# Tuning a nanobody against an anti-sigma factor antagonist

The target is an anti-sigma factor antagonist from Actinoplanes.

Target sequence: MDQTALIDVELDRGHLPAALVVRISGELDFGTTPKVLSVIEGEPPAGSSMIVDLSEVGFCDSSALGVLILVQQATETVGGRTFLAGAQRQVSSALRVTSLDQLFVMCADVDAALHEIRTA

Starting nanobody, numbered sequentially along its chain: EVQLLESGGGLVQAGDSLRLSCAASGRTSSIKLMGWFRQAPGKEREFVAAIYPPIDFTYYADSVKGRFTISRDNAKNTVYLQMNSLKPEDTAIYYCAAAVQLRSGLLWRAASYDYWGQGTQVTVSS

The two are predicted to dock like this:
């Protein structure tokens, strides 16, 4: 079964020099996480933070949480911070119960995350 | 406080396998992350593998990926490192490490871990 049709991943570099926005829509699970990893391979650039827009992600399993850890680690490697924007209830609850929310800056939306980066 | 005790090291030939164990005791319920590091003579301590049990997440250094497997037995508070296809380059003192707090930072960085075992020697001869 081709799971890549159930998820869209888009990179947006147009907001700030030191911020990369990753917009994800659809289901983020074992079958769809390989697409996210493929799209973000080699990202973010040195000194950049990453904003993962989860506002259109209604479901996130343990494989998805693992991908978020990998994103955070890649961003830490280049000196940036990782923001999770717009996480819905299931996603934010999964992060809290696994204590993974401690690795990220949780924001209501992309604009809030951009504000945090500008004022740092 | 957490105590970590490694075992399973030894002298083996290239191509052999070894399984290291790390038994945790004390306030083991506080452990969030466990990992293995190694240090060869004259080199800095380097990351080998980590496990984050709440989601069964594992991560490996590129140099060991595909050859080493980290796993855990929750009932025994024990983490394992299965090392297959050993090479002379794997010769090192292997350390078990545990973190009781997730911090922003790199999983492969020693500074992210709070408790350390005494280490176990692995020597791989050609």
């Amino acid at each position: 079964m081709d799971q890549t049709a159930l998820i869209d991943v888009e990179l947006d570099r147009g907001h700030l020099p030191a911020a990369l926005v990753v917009r994800i829509s659809g289901e983020l699970d074992f079958g769809t996480t390989p697409k996210v990893l493929s799209v973000i391979e080699g990202e973010p650039p040195a000194g950049s933070s990453m904003i993962v827009d989860l506002s259109e992600v209604g479901f996130c399993d343990s494989s998805a949480l693992g991908v978020l850890i990998l994103v955070q680690q890649a961003t830490e490697t280049v000196g940036g911070r990782t923001f999770l924007a717009g996480a819905q209830r299931q996603v934010s609850s999964a992060l809290r119960v696994t204590s993974l929310d401690q690795l990220f800056v949780m924001c209501a939306d992309v604009d809030a995350a951009l504000h945090e980066i500008r004022t740092a | 406080e957490v105590q970590l005790l490694e075992s399973g090291g030894g002298l083996v030939q290239a191509g052999d396998s070894l399984r290291l164990s790390c038994a945790a005791s004390g306030r083991t319920s506080s452990i969030k992350l466990m990992g293995w590091f190694r240090q060869a003579p004259g080199k800095e301590r380097e990351f080998v593998a980590a496990i984050y049990p709440p989601i069964d997440f594992t991560y490996y250094a590129d140099s060991v990926k595909g050859r080493f497997t980290i796993s855990r037995d929750n009932a025994k508070n024990t983490v394992y490192l299965q090392m297959n296809s050993l090479k002379p380059e794997d010769t090192a003192i292997y350390y078990c490490a545990a973190a009781v707090q997730l911090r922003s930072g790199l999983l492969w960085r020693a500074a992210s871990y709070d408790y350390w075992g005494q280490g176990t020697q692995v020597t791989v001869s050609s």

All structures and binding effects described here come from computational prediction rather than laboratory testing.

## The CDR2 and CDR3 loops

Step 1. Once Tyr52→Asn, Phe57→Tyr and Gly105→Phe are made in the nanobody, the predicted interaction is severely undermined. In the starting design, Tyr52 in CDR2 hydrogen-bonds to the backbone of target Thr98 and rests against target Leu100. Phe57 covers target Gly66, Ile69 and Leu70, while the backbone of Gly105 in CDR3 bonds to target Gln73. The variant cannot be placed reliably, so the starting design remains the current lead.

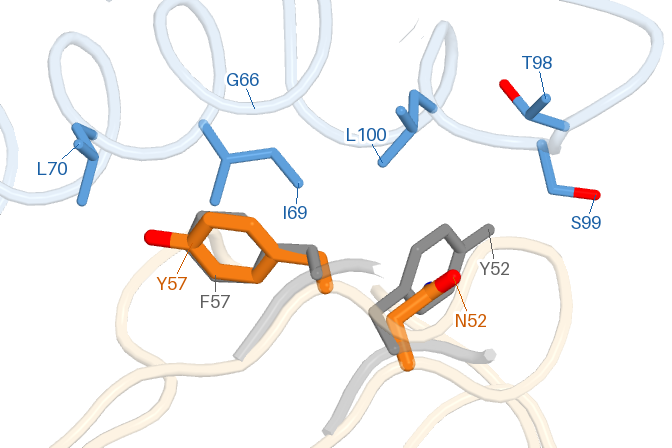
Phe57→Tyr and Tyr52→Asn overlaid on the starting pose near target Ile69, Leu70 and Thr98, with old side chains gray, new ones orange and target residues blue. These views use one predicted model apiece and draw its polar contacts as dashes; the discussion ignores those that don't recur across predictions.

Step 2. The variant with Ala99→Ile, Ser104→Arg and Arg109→Thr is predicted to be affinity-enhancing. Ser104 only grazes target Gln72 and Glu76, whereas arginine's long aliphatic stem can lie against target Leu103 and Val105. This plausibly explains the gain, though nanobody positions 99 and 109, which make no stable contact, could contribute indirectly. Nearby, nanobody Leu102 trades target Leu103 for Ser99. All three replacements carry forward into the current lead.

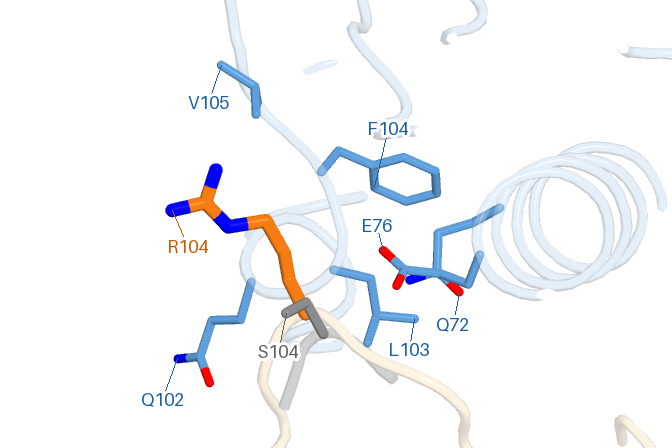
Ser104→Arg beside target Gln72, Glu76, Leu103 and Val105.

Step 3. Assuming the binder acquires Tyr52→Asp, Phe57→Arg and Arg104→Lys, the complex is expected to be far less stable. No trustworthy pose emerges. Burying charges where aromatic rings meet target Leu100, Ile69 and Leu70 is probably costly, and may mask any effect of the milder lysine replacement.

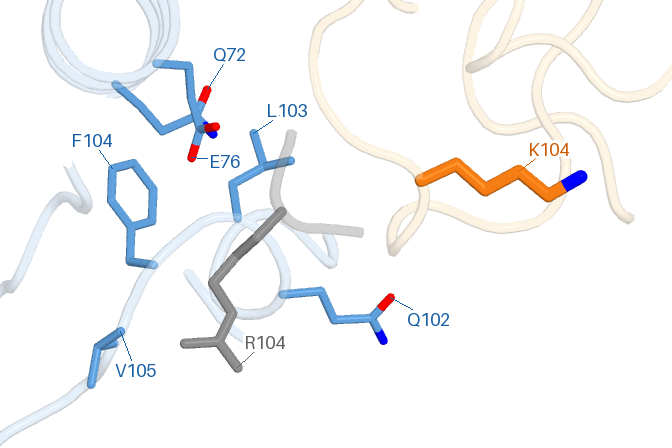
Arg104→Lys overlaid on the current lead's pose near target Leu103 and Val105.

Step 4. Once Tyr52→Arg, Ile55→Tyr, Leu102→Phe and Arg103→Leu are made, the modelled interaction is greatly weakened. Ile55 ordinarily nestles against target Ser62, Leu65 and Thr98, Leu102 meets target Ser99, and Arg103 is peripheral. Larger rings and a charge at 52 may disturb this fit, but the pose is too uncertain to tell.

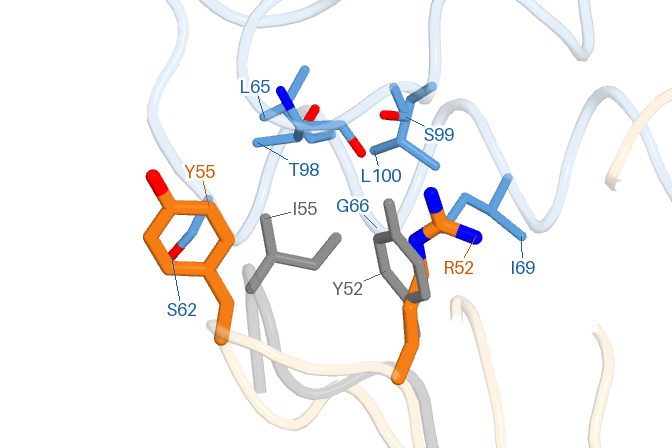
Ile55→Tyr and Tyr52→Arg overlaid on the current lead's pose near target Leu65, Thr98 and Leu100.

## CDR3 and its neighbors along the target helices

Step 5. The variant with Lys32→Leu, Arg103→Leu, Leu106→Asn and Leu107→Asn is predicted to be strongly affinity-lowering. Leu106 gives up target Glu76 and Thr77, and Leu107 gives up target Leu103 and its backbone bond to target Gln73. The nanobody adopts a different pose, with Leu32 in CDR1 against target Ser62 and Leu103 brushing target Asp61. The polar asparagines may be unable to hold CDR3 in place.

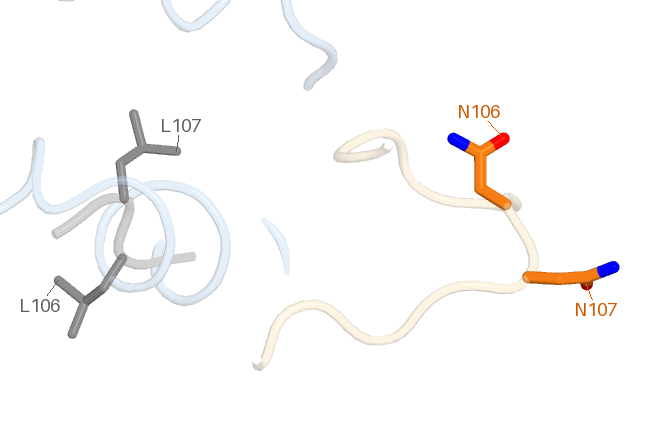
Leu107→Asn and Leu106→Asn with the old binder overlaid on the new pose, where no target residue is near enough to draw.

Step 6. If the binder acquires Ile99→Ala, Gln101→Lys and Arg104→Gly, the predicted complex is less stable. Glycine has no side chain to cover target Leu103 and Val105, and merely skims target Gln102. The other two positions stay off the interface. This supports a role for bulk at 104, without isolating it.

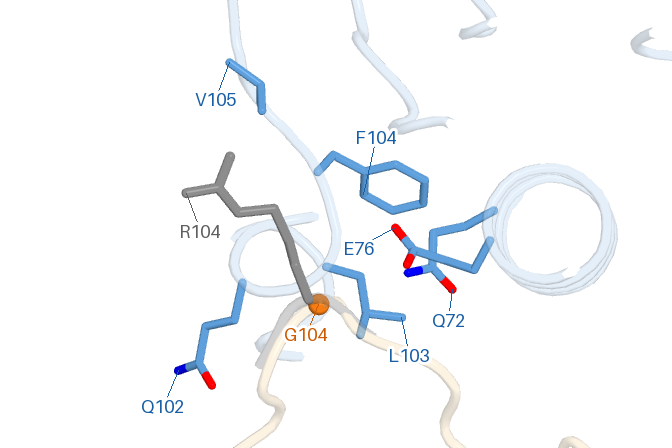
Arg104→Gly near target Gln102, Leu103 and Val105.

Step 7. Once Ile55→Ala, Arg104→Phe and Trp108→Val are made, the computed interaction is roughly preserved. The new phenylalanine spreads across target Arg81, Leu103, Phe104 and Val105, suggesting that this site accepts bulk without charge. Ala55 retains target Leu65 and forms a backbone bond with target Gly66, but Val108 loses tryptophan's contact with target Gln73. Gains and losses may cancel, and the current lead is unchanged.

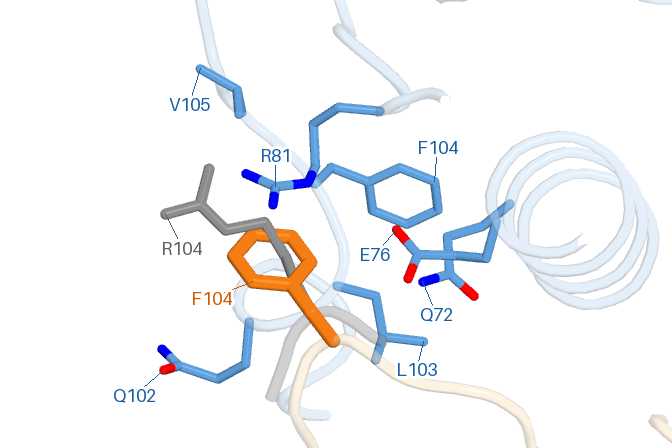
Arg104→Phe beside target Arg81, Leu103, Phe104 and Val105.

Step 8. The variant with Tyr59→Trp, Gly105→Thr and Leu107→Val is modelled as affinity-lowering. The ring at 59 shifts from target Leu70 to Ile69. Thr105 keeps glycine's backbone bonds to target Gln72 and Gln73, but the shorter Val107 no longer reaches target Leu103. Nanobody Arg104 also leaves target Leu103 and Val105, so poorer hydrophobic coverage is a likely cause.

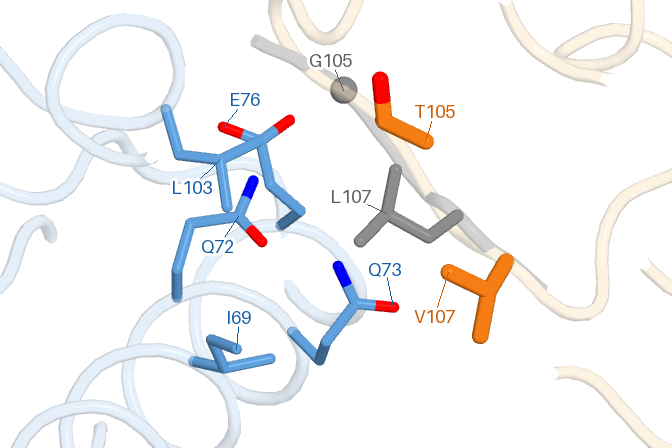
Gly105→Thr and Leu107→Val near target Gln72, Gln73 and Leu103.

Step 9. Assuming the binder takes on Ile55→Val, Tyr59→Trp, Arg103→Lys and Gly105→Leu, the complex is expected to be much less stable. The first three positions keep their contacts, and Val55 adds target Leu100. Leu105, however, loses the backbone bond to target Gln72, while nanobody Arg104 and Leu107 both leave target Leu103. A side chain at 105 may distort the loop.

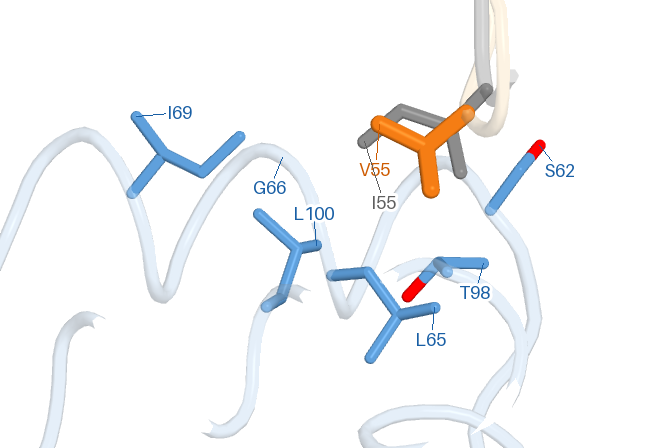
Ile55→Val near target Ser62, Leu65, Thr98 and Leu100.

## The surface around target Ile69 and Leu100

Step 10. Once Tyr52→Gln, Tyr59→Phe and Gly105→Gln are made, the predicted interaction is sharply undermined. Gln52 still meets target Leu100 but lacks the bond to target Thr98, and Gln105 loses the bond to target Gln72. Phe59 adds target Ile69 to Leu70, yet nanobody Phe57 slips off Ile69. Polarity at 52 and bulk at 105 are both suspects.

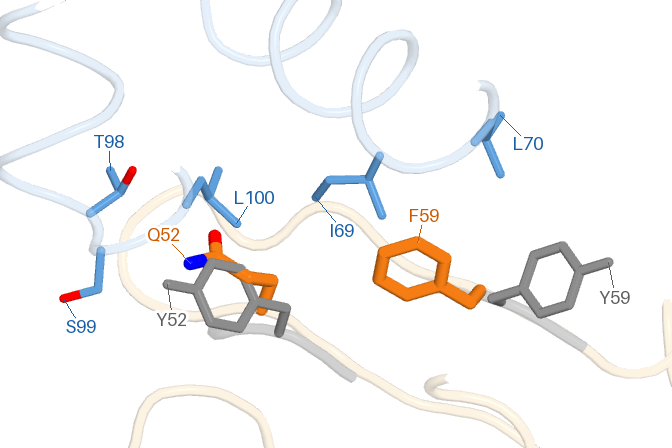
Tyr52→Gln and Tyr59→Phe near target Ile69, Leu70, Thr98 and Leu100.

Step 11. The variant with Tyr52→Thr, Phe57→Leu, Leu102→Val and Leu107→Phe is computed to be strongly affinity-lowering. It finds no dependable pose. Smaller side chains may leave gaps over target Ile69, Leu70 and Leu100, while the new ring might crowd target Gln73.

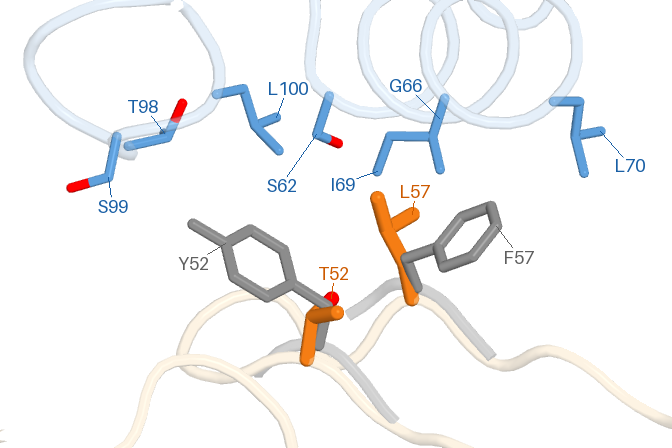
Phe57→Leu and Tyr52→Thr overlaid on the current lead's pose near target Ile69, Leu70 and Leu100.

Step 12. If the binder acquires Tyr52→Ser, Ile55→Leu and Leu102→Ser, the predicted complex is far less stable. Its arrangement is again unresolved. The serines remove nonpolar surface facing target Ser99 and Leu100, which seems more disruptive than changing the branching at 55.

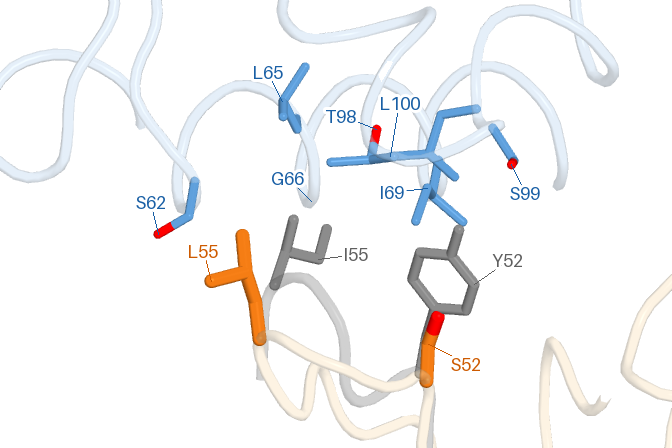
Ile55→Leu and Tyr52→Ser overlaid on the current lead's pose near target Leu65, Thr98 and Leu100.

Step 13. Once Tyr52→Val, Pro54→Ala, Gln101→Glu and Trp108→Phe are made, the modelled interaction is strengthened. Val52 only lightly touches target Ile69 and Leu100, so tyrosine's hydrogen bond appears dispensable in this combination. Unlike the polar and charged residues tried there, valine offers a purely nonpolar side chain.

Ala54 meets target Thr98, which proline does not hold steadily in the preceding design. Phe108 keeps target Gln73, and Glu101 makes no stable contact. Nanobody Leu102 gains target Leu100 and Leu103, and Lys32 settles against target Ser99. No replacement can be credited alone, and all four join the current lead.

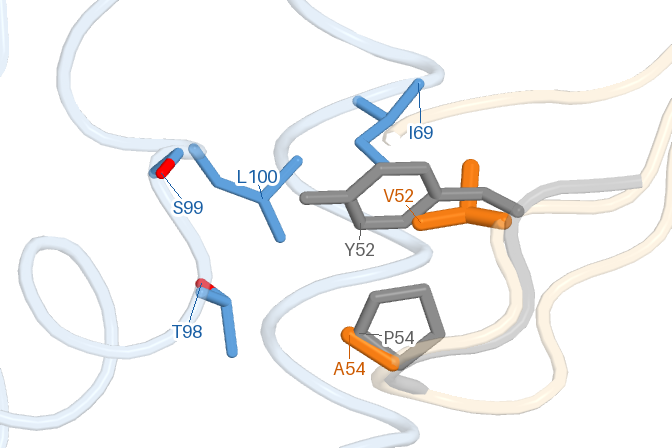
Tyr52→Val and Pro54→Ala near target Ile69, Thr98 and Leu100.

## Contacts from positions 55, 57 and 102

Step 14. The variant with Ile55→Tyr, Tyr59→Leu, Leu102→Ile and Phe108→Val is predicted to be markedly affinity-lowering. Tyr55 extends to target Thr98 and Leu100 and bonds to the backbone of target Ala94, while Ile102 adds target Gln102. However, Leu59 and Val108 hardly reach target Leu70 and Gln73, which the rings they replace cover. Nanobody Arg104 abandons target Leu103 and its backbone bond to target Gln102, forming a salt bridge with target Glu76 but nearing the like-charged target Arg81. The new contacts apparently cannot offset the losses.

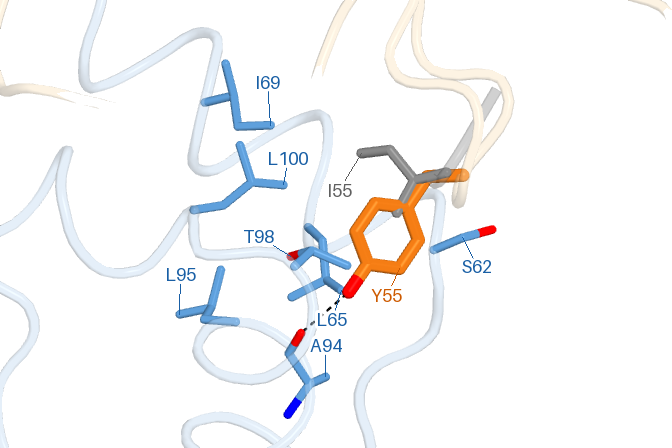
Ile55→Tyr near target Leu65, Ala94, Thr98 and Leu100.

Step 15. Assuming the binder acquires Phe57→Asn, Leu102→Gln, Gly105→Ile and Leu106→Ile, the complex is expected to be far less stable. No credible pose is found. Polar amides probably suit the patches at target Ile69 and Leu100 poorly, and β-branched isoleucines may strain CDR3 beside target Gln73 and Glu76.

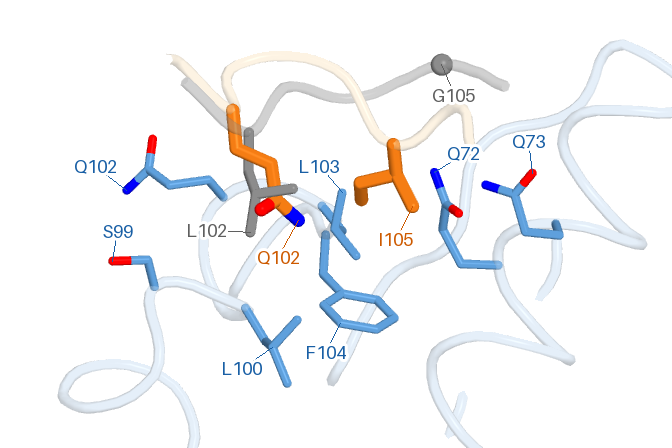
Gly105→Ile and Leu102→Gln overlaid on the current lead's pose near target Gln73, Leu100 and Leu103.

Step 16. Once Ile55→Glu, Phe57→Asn and Phe108→Leu are made, the predicted interaction is greatly weakened. Asn57 bonds to the backbone of target Ser62 but relinquishes target Ile69 and Leu70. Glu55 keeps isoleucine's contacts while placing a charge beside target Leu65, and Leu108 adds a backbone bond to target Gln73. Extra hydrogen bonds seem a poor exchange for hydrophobic packing here.

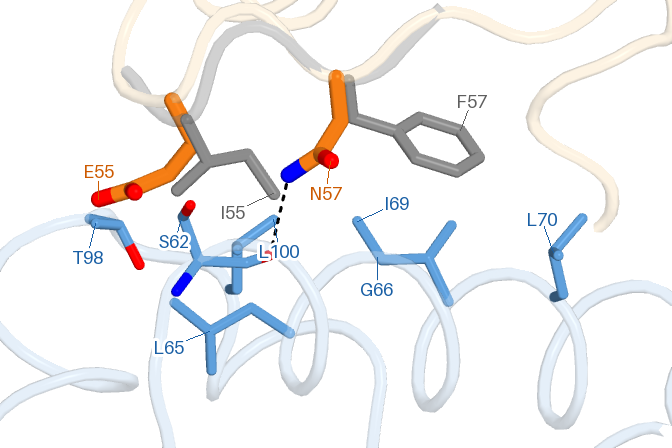
Ile55→Glu and Phe57→Asn near target Ser62, Leu65, Ile69 and Leu70.

Step 17. The variant with Lys32→Ser, Phe57→Tyr, Tyr59→Phe and Leu102→Pro is modelled as strongly affinity-lowering. Tyr57 moves off target Ile69 and Leu70 toward Ser63, perhaps to accommodate its hydroxyl, although Phe59 touches both vacated residues. Ser32 scarcely reaches target Ser99, and Pro102 loses target Leu100. Proline may also reshape CDR3, since the loop's backbone bonds to target Gln72 and Gln102 disappear.

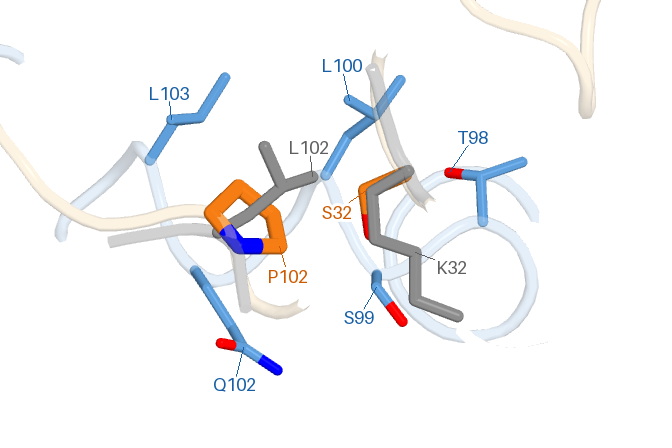
Leu102→Pro and Lys32→Ser near target Ser99, Leu100 and Leu103.

## What the target wants

The best design overall comes from step 13. It carries Tyr52→Val, Pro54→Ala, Ala99→Ile, Gln101→Glu, Ser104→Arg, Trp108→Phe and Arg109→Thr, has a confidently modelled interface, and is predicted to bind better than the starting nanobody.

Final sequence: EVQLLESGGGLVQAGDSLRLSCAASGRTSSIKLMGWFRQAPGKEREFVAAIVPAIDFTYYADSVKGRFTISRDNAKNTVYLQMNSLKPEDTAIYYCAAIVELRRGLLFTAASYDYWGQGTQVTVSS

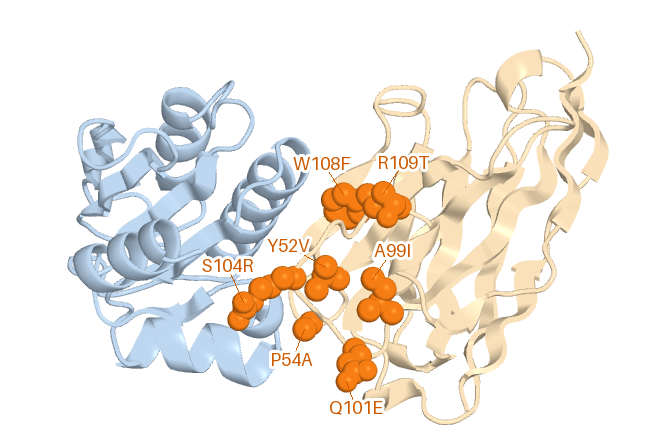
The final complex, with the target pale blue, the binder pale orange and side chains that differ from the start as orange spheres.

Because replacements always come in groups, preferences at single positions remain inferences. In CDR2, the predictions favor phenylalanine at 57 over target Gly66, Ile69 and Leu70, with tyrosine at 59 beside it. They also favor valine at 52, alanine at 54 against target Thr98, and a modest aliphatic side chain at 55 against target Leu65.

In CDR3, they favor leucine at 102 against target Leu100 and Leu103, and arginine or possibly phenylalanine at 104 across target Leu103 and Val105. Glycine at 105, leucines at 106 and 107, and an aromatic ring at 108 suit the helix bearing target Gln72, Gln73 and Glu76.

The predictions disfavor small polar or charged residues on the hydrophobic patches, any tested substitute for nanobody Phe57 or Leu102, a side chain at 105, and new hydrogen bonds gained at the expense of nonpolar contact.